# Interface mutations in a minibinder against a rubrerythrin diiron-binding domain-containing protein

The target was a rubrerythrin diiron-binding domain-containing protein from Geobacteraceae.

Target sequence: MNVFDFAMKMEVESWAYYEKMAAAAKTKELKTIFSLLADSEREHHEHLALLKAGTDPNEARSVALESVKGRIRDLVGGLAPADVLRNDYDGYRHAIKAEEKSIKLYEELAEQEPDMAAAELLRRIAEEEKHHLEVIENIYDFVESPQAYLAWGEFSNLREF

Starting binder sequence: QRRRYPSPEERARIIEDARRKARALFEEYYREVAAGGDEEAIFERYYKAAERVFFDMLIKLLQ

In silico complex, binder last:
């Protein structure tokens, strides 16, 4: 399994995870948020598939990609299946961890990618995963401490975007 | 490409708009509690309205 196949599998699992979060969401606003996140992960999969199609499987792969396979495996190791929602807090913590690991993965892949267009795409995916992380962290903080969060009347605990 | 996130300037405006709405809701909550009433029911209505403002802000930040 090459590095793009691994990343594509991770995106399919993230997509499925956000679809399940959308199905379990208690408000239509949360359903919309998780659906938008799921759509974003599906688009990442499509972009990676295009990158993979442009890779010549008979040429030597980047030595940098091969040398980081162990680190990539460790970075994404332990990602849970998408159906681990036991309650709202557990699901948000899982999503936060998954996004943090995805960011590290895509940043590592971009650093080692010799093709400039491919590296730029991988950096863009990493930036989009950072936006996902910010959204999820803000939902988590709001859900975990609603009275403290709202007591200041201006979302005073809002994480910086 | 197919999806873009708001620019830093747009994000700041989206966040400020949500904060203004949340401030107005808190002031209404405070007035209702001060006027005397079922504080628990008043807070529940305020919480639901503020929750909608907050999640609507997050939706805009993803589009």
């Amino acid at each position: 399994m090459n590095v793009f196949d691994f990343a594509m599998k991770m995106e399919v699992e993230s997509w499925a995870y956000y679809e399940k979060m959308a199905a379990a969401a208690k408000t239509k606003e949360l359903k919309t948020i998780f659906s938008l996140l799921a759509d974003s992960e599906r688009e990442h999969h499509e972009h990676l598939a295009l990158l993979k199609a442009g890779t010549d499987p008979n040429e030597a792969r980047s030595v940098a990609l091969e040398s980081v396979k162990g680190r990539i495996r460790d970075l994404v190791g332990g990602l849970a299946p998408a159906d681990v929602l036991r309650n709202d807090y557990d699901g948000y913590r899982h999503a936060i961890k998954a996004e943090e690991k995805s960011i590290k993965l895509y940043e590592e892949l971009a650093e080692q990618e010799p093709d400039m267009a491919a590296a730029e795409l991988l950096r863009r995916i990493a930036e989009e995963e950072k936006h996902h992380l910010e959204v999820i962290e803000n939902i988590y903080d709001f859900v975990e401490s609603p009275q403290a969060y709202l007591a200041w009347g201006e979302f005073s605990n809002l994480r910086e975007f | 490409q197919r999806r873009r996130y708001p620019s830093p300037e747009e994000r700041a405006r989206i966040i400020e708009d949500a904060r203004r709405k949340a401030r107005a809701l808190f002031e209404e909550y405070y007035r209702e509690v001060a006027a005397g009433g079922d504080e628990e029911a008043i807070f529940e209505r305020y919480y639901k309205a503020a929750e909608r403002v907050f999640f609507d802000m997050l939706i805009k930040l993803l589009q």

All structures and binding effects were predicted computationally, and none was measured experimentally.

## The binder's first helix and N-terminal loop

Candidate 1 changed binder Q to E at position 1 and R to F at position 23. The predicted effect was strongly negative against the reference (the best design so far, initially the starting binder). Q1 had no stable contact, whereas R23 had formed a salt bridge with target E154 and a backbone hydrogen bond with target G153. Phenylalanine could not supply that charge, a possible reason why no reliable binding mode emerged.

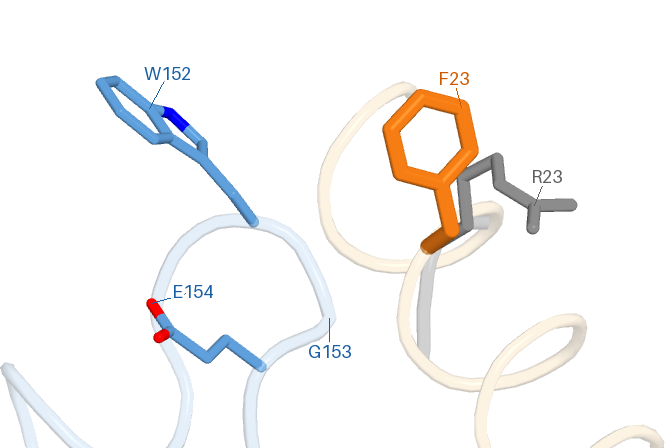
R to F at position 23 near target W152, G153 and E154, with the old side chain gray, the new one orange and target residues blue. Dashes in these pictures mark polar contacts in a single prediction; some don't hold up in repeat predictions, and the text doesn't count them.

Candidate 2 combined R to Q at position 11 with M to Q at position 57, and the predicted effect was strongly negative. R11 had engaged target H131, E134 and F161, while M57 lay against target L158. The glutamines removed a charge and a hydrophobic surface, perhaps explaining why the binder could not be placed with confidence.

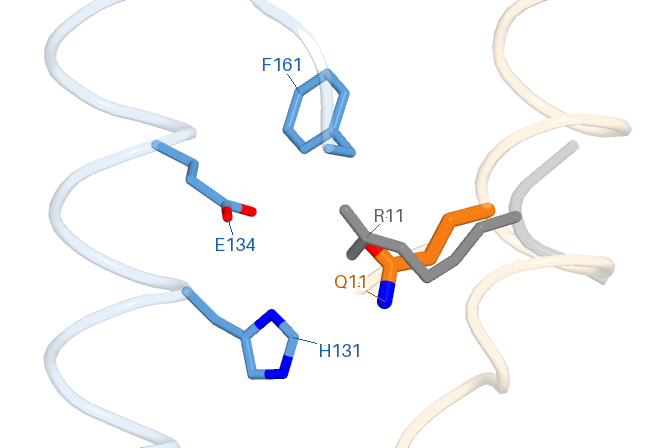
R to Q at position 11, overlaid on the reference pose, with target H131, E134 and F161.

For candidate 3, Y to K at position 5 and F to V at position 26, the predicted effect was negative. Y5 had packed against target E128 and H131 and hydrogen-bonded to H132, whereas lysine offered only a salt bridge to E128. V26 still touched target G153, which suggested, without proving, that the loop mutation cost more.

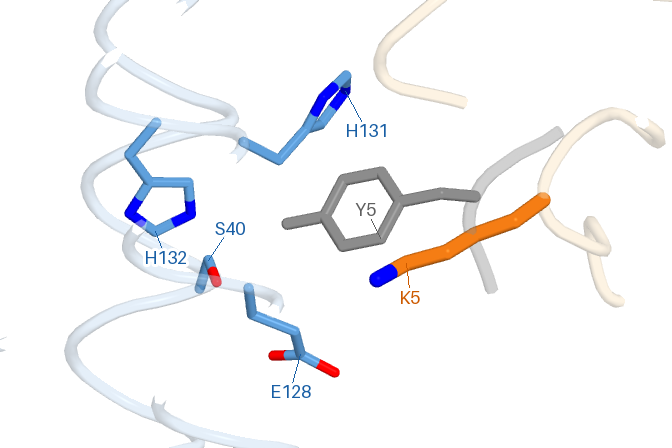
Y to K at position 5, with target S40, E128, H131 and H132.

Candidate 4 carried Y to H at position 5 and M to Y at position 57. Its predicted effect was strongly negative, and its placement was uncertain. Histidine may have fallen short of target H132, and a rigid ring may have suited target L158 less well than flexible methionine.

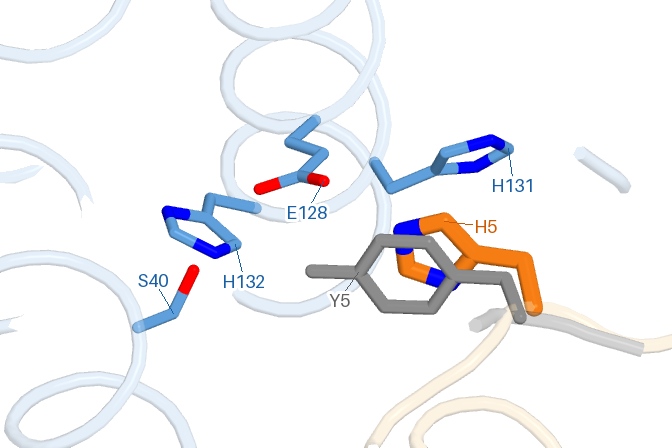
Y to H at position 5, beside target S40, E128, H131 and H132.

## The second helix and neighbouring contacts

A strongly negative predicted effect followed F to W at position 26 and L to R at position 61 in candidate 5. F26 had rested on target G153, and L61 on target F161. Without a dependable complex, crowding at the first site and a misplaced charge at the second remained conjectures.

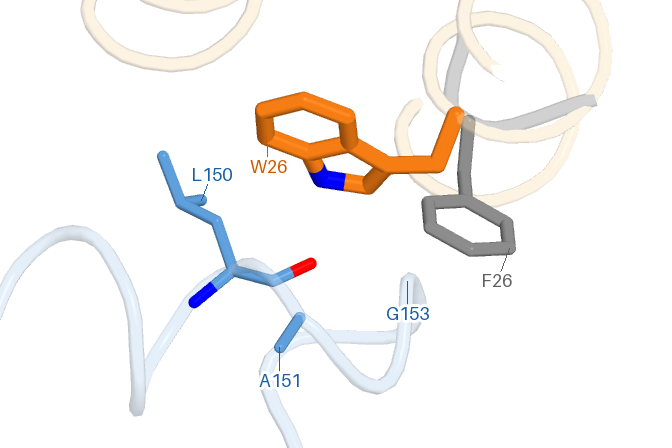
F to W at position 26, overlaid on the reference pose, with target L150, A151 and G153.

Candidate 6 introduced R to F at position 19 and I to A at position 59, with a negative predicted effect. Position 19 exchanged a hydrogen bond to the target E154 backbone for packing against target W152 and R159. I59 had covered target E29, T32 and I33, but alanine only grazed that helix, probably leaving it underpacked.

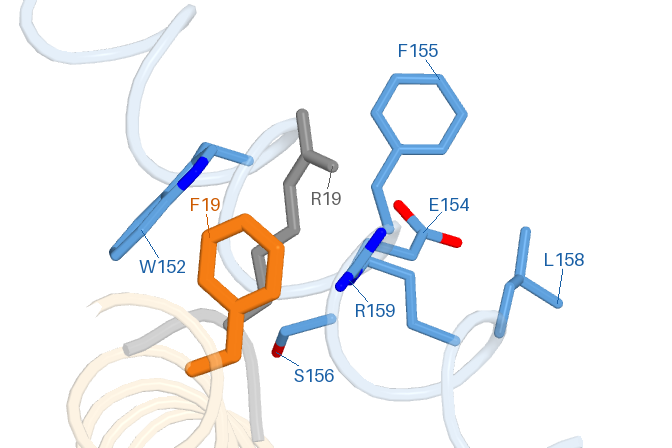
R to F at position 19, with target W152, E154, F155 and R159.

In candidate 7, R to K at position 3 and F to E at position 55 had a strongly negative predicted effect, leaving no credible binding mode. R3 had hydrogen-bonded to the target L36 backbone. F55 had sat among target E29, L30, I33 and F142, where a carboxylate would presumably meet both hydrophobic surroundings and a like charge.

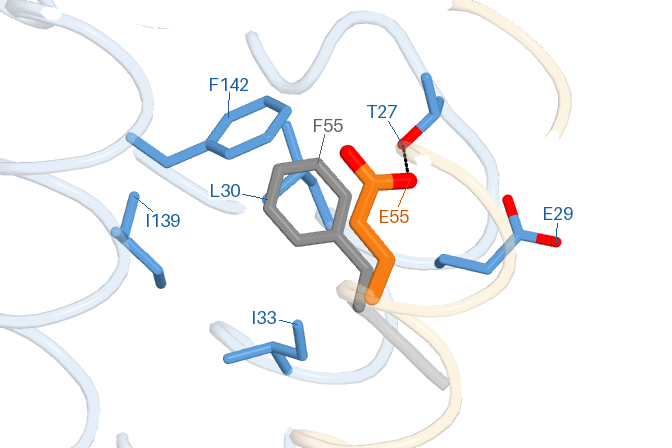
F to E at position 55, among target E29, L30, I33 and F142.

Candidate 8 paired Y to I at position 5 with F to W at position 54, and the predicted effect was negative. I5 touched target E127 and E128 but neither nearby histidine. W54 retained target F142, Y149, F155 and L158 but lost N138. Hydrogen bonds to the target backbone at G153 and L150 also disappeared, possibly because the larger ring shifted the binder.

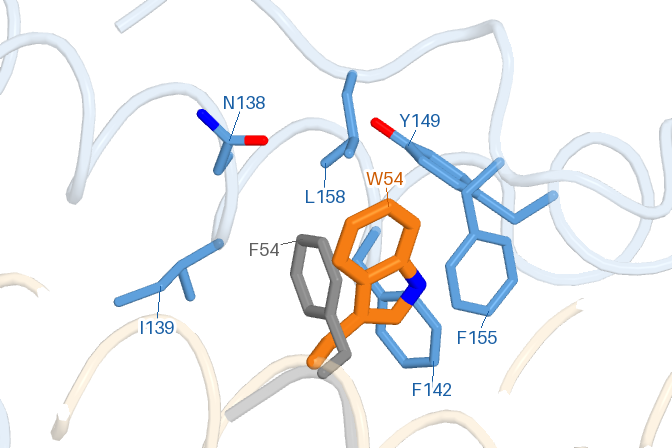
F to W at position 54, with target N138, F142, Y149, F155 and L158.

Candidate 9, Y to R at position 5 with F to W at position 54, likewise had a negative predicted effect. R5 retained only target H131. W54 reached target W152 instead of F155, and binder A22 also lost target F155. Because both tryptophan candidates replaced Y5, the cost of the larger ring could not be isolated.

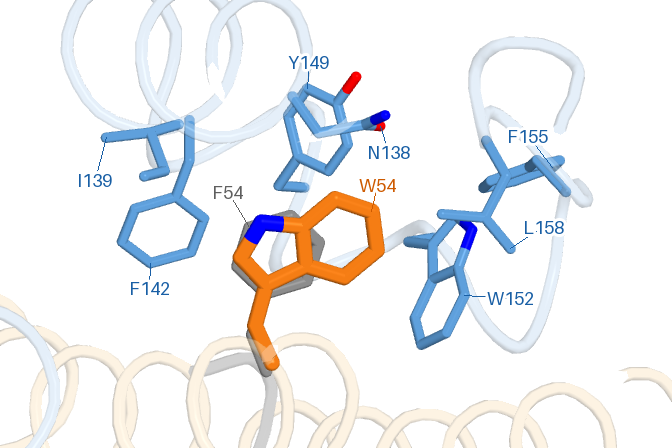
F to W at position 54, with target F142, Y149, W152 and F155.

Candidate 10 changed I to F at position 15 and I to K at position 59. The predicted effect was strongly negative, and the pose was unresolved. I15 had contacted target L158 and F161, and I59 the target helix around I33. Added bulk or charge may have disrupted this packing, despite the nearby acidic target E29.

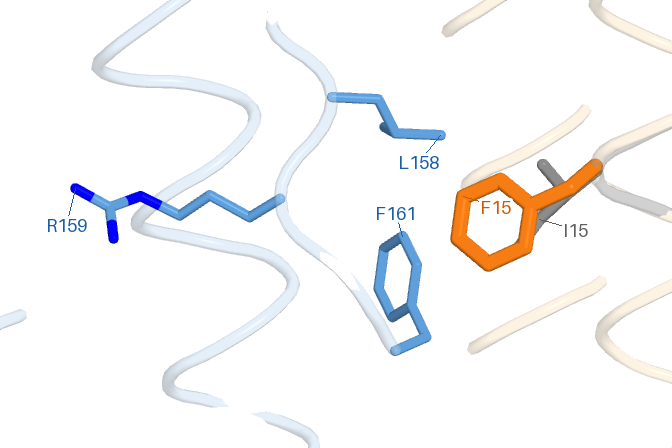
I to F at position 15, overlaid on the reference pose, with target L158, R159 and F161.

With R to E at position 11 and E to F at position 51, candidate 11 had a negative predicted effect. F51 kept target F142 and added T27 and L30. E11, however, lost the salt bridge to target E134 and scarcely reached H131 and F161, so the charge reversal may have outweighed the extra packing.

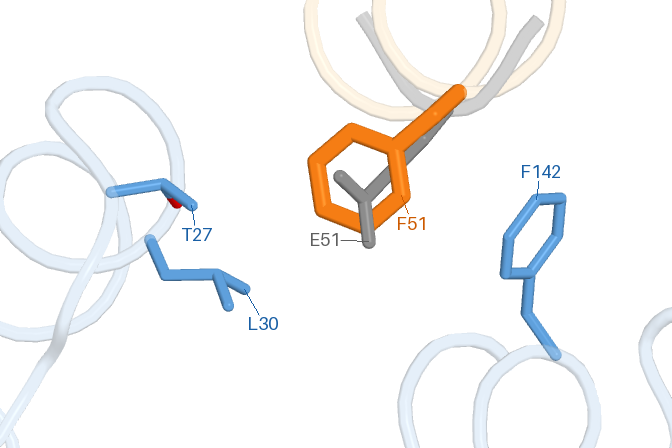
E to F at position 51, with target T27, L30 and F142.

## The edges of the interface

Candidate 12 carried R to T at position 3 and D to N at position 56. The predicted effect was positive, and it became the reference. D56 had lain close to target E29, so neutral asparagine plausibly relieved repulsion. The gain came although T3 made no lasting contact and binder R11 lost its polar bonds to target H131 and E134.

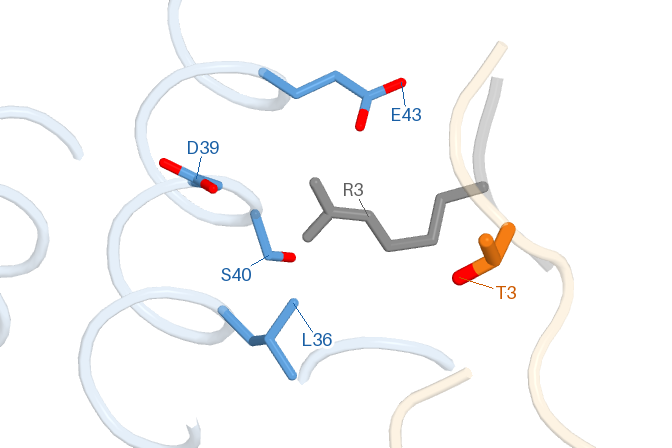
R to T at position 3, near target L36, D39, S40 and E43.

For candidate 13, A to T at position 18 and E to D at position 51, the predicted effect was strongly negative, with no trustworthy pose. A18 had only brushed target F155, and E51 had leaned on target F142. These modest contacts did not explain so large a change.

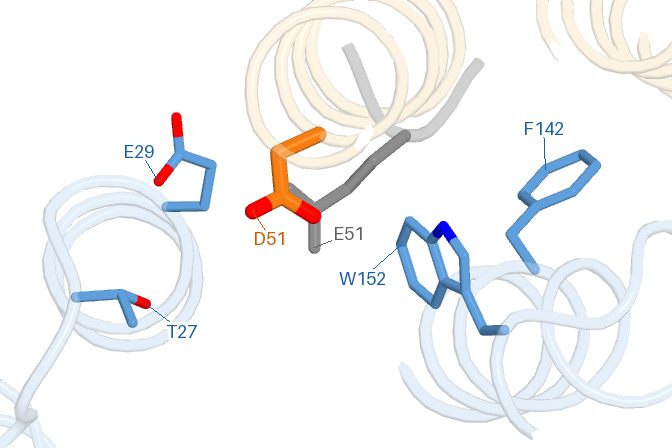
E to D at position 51, near target T27, E29, F142 and W152.

Candidate 14 introduced R to K at position 4 and A to K at position 49. Its predicted effect was positive, and both mutations were carried forward. Unlike R4, K4 engaged the target, hydrogen-bonding to S40 and forming salt bridges with E43 and E128. Binder Y5 also gained a hydrogen bond to target S40. Position 49 had no stable contact before or after, making the loop the likelier source of the gain.

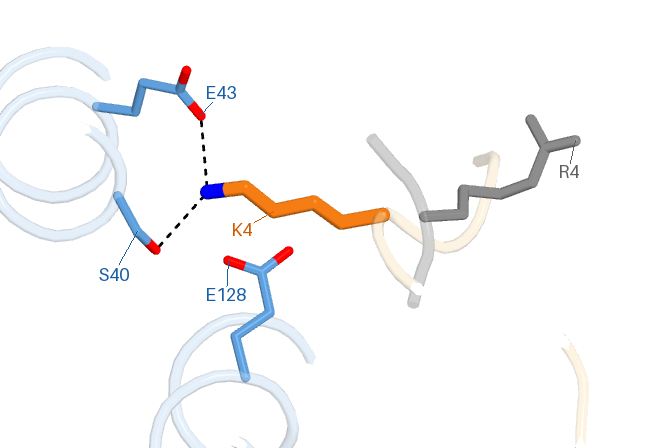
R to K at position 4, with target S40, E43 and E128.

## The hydrophobic centre and the loop

In candidate 15, F to Y at position 26 and F to I at position 54 had a positive predicted effect, giving a new reference. Y26 gave up contacts with target W152 and G153. I54 kept target F142, Y149 and F155, lost N138 and L158, and added L150. Binder R11 regained its salt bridge to target E134 and bonded to the target R159 backbone. A smaller side chain may have settled better among the aromatic rings, although neither mutation was tested alone.

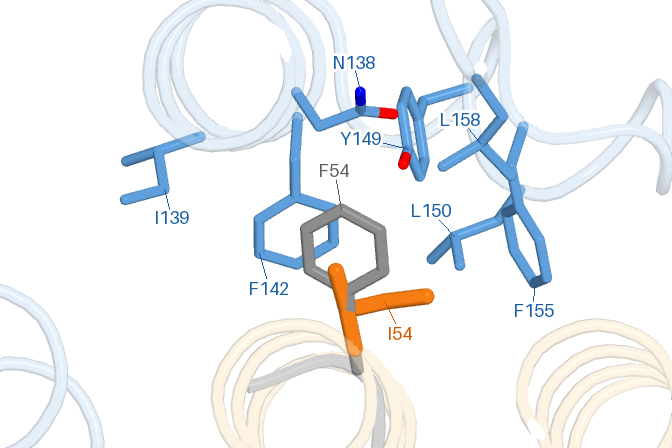
F to I at position 54, among target F142, Y149, L150 and F155.

Candidate 16 combined Y to A at position 5 with F to L at position 55, for a strongly negative predicted effect. Alanine lost the tyrosine's contacts, and neighbouring K4 lost its bonds to target S40 and E43. L55 still met target E29, L30 and I33 but no longer I139 or F142. Two anchoring regions thus appeared to weaken together.

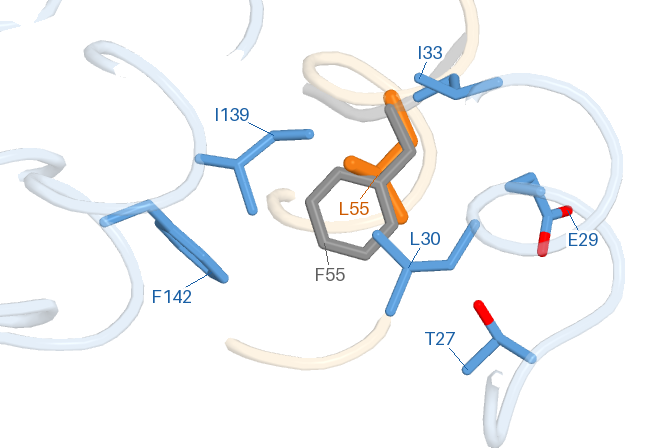
F to L at position 55, with target L30, I33, I139 and F142.

For candidate 17, Q to H at position 1 and I to V at position 54, the predicted effect was neutral, and the reference stood. Position 1 lost only glancing contacts with target E120 and R124. Valine kept target F142, Y149 and F155, suggesting that its missing contact with L150 mattered little.

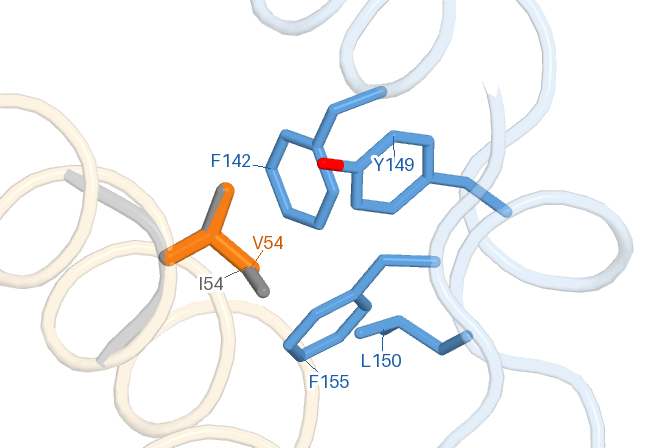
I to V at position 54, with target F142, Y149, L150 and F155.

Candidate 18 changed R to V at position 2 and Y to L at position 46. The predicted effect was negligible, so neither was retained. R2 had lacked a stable partner, and V2 merely grazed target R124. L46 lost target L150, perhaps offset by new packing of binder T3 against target E127 and E128, and of binder A50 against target F142.

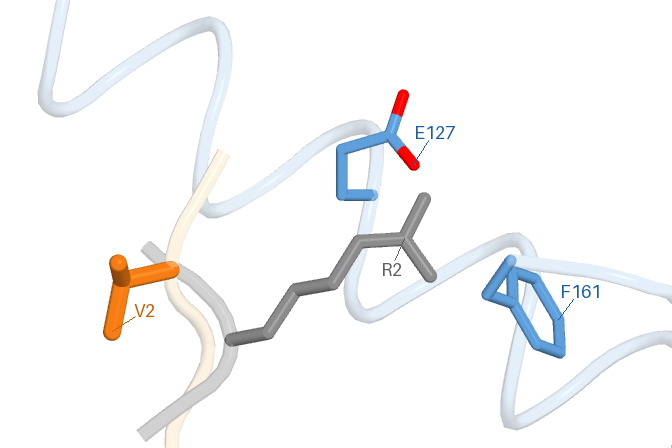
R to V at position 2, with target E127 and F161.

## The whole interface

Candidate 15 was the best design, with a strongly positive predicted effect relative to the start and a confidently modelled interface. It had acquired T3, K4, Y26, K49, I54 and N56.

Final binder sequence: QRTKYPSPEERARIIEDARRKARALYEEYYREVAAGGDEEAIFERYYKKAERVIFNMLIKLLQ

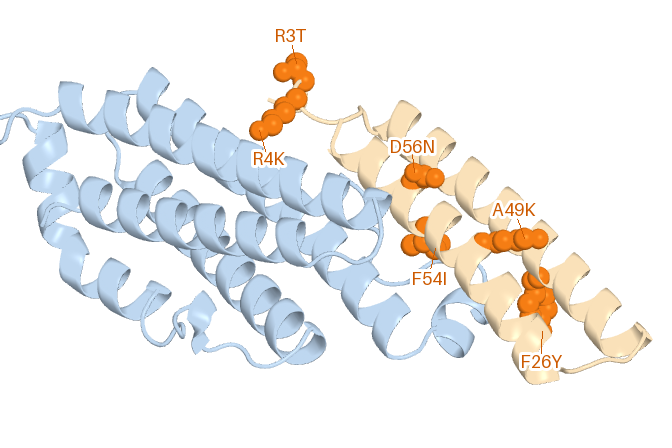
The final complex, with the target pale blue, the binder pale orange and side chains that differ from the start as orange spheres.

The predictions favored a hydrophobic face on the binder's second helix. This comprised isoleucine or valine at position 54 against target F142, Y149 and F155, phenylalanine at 55, and aliphatic residues at 58, 59 and 62 around target I33, L36 and V135. In the loop, they favored lysine at 4 between target E43 and E128, and tyrosine at 5 beside target H131 and H132. On the first helix, they favored retaining R11 near target E134, I15 against target L158 and R19 at the target E154 backbone.

Because mutations came in pairs, these preferences remained inferences. The predictions disfavored replacing Y5, tryptophan at 54, acidic residues at 55 or 56 near target E29, and polar or charged replacements at hydrophobic positions 57, 59 and 61.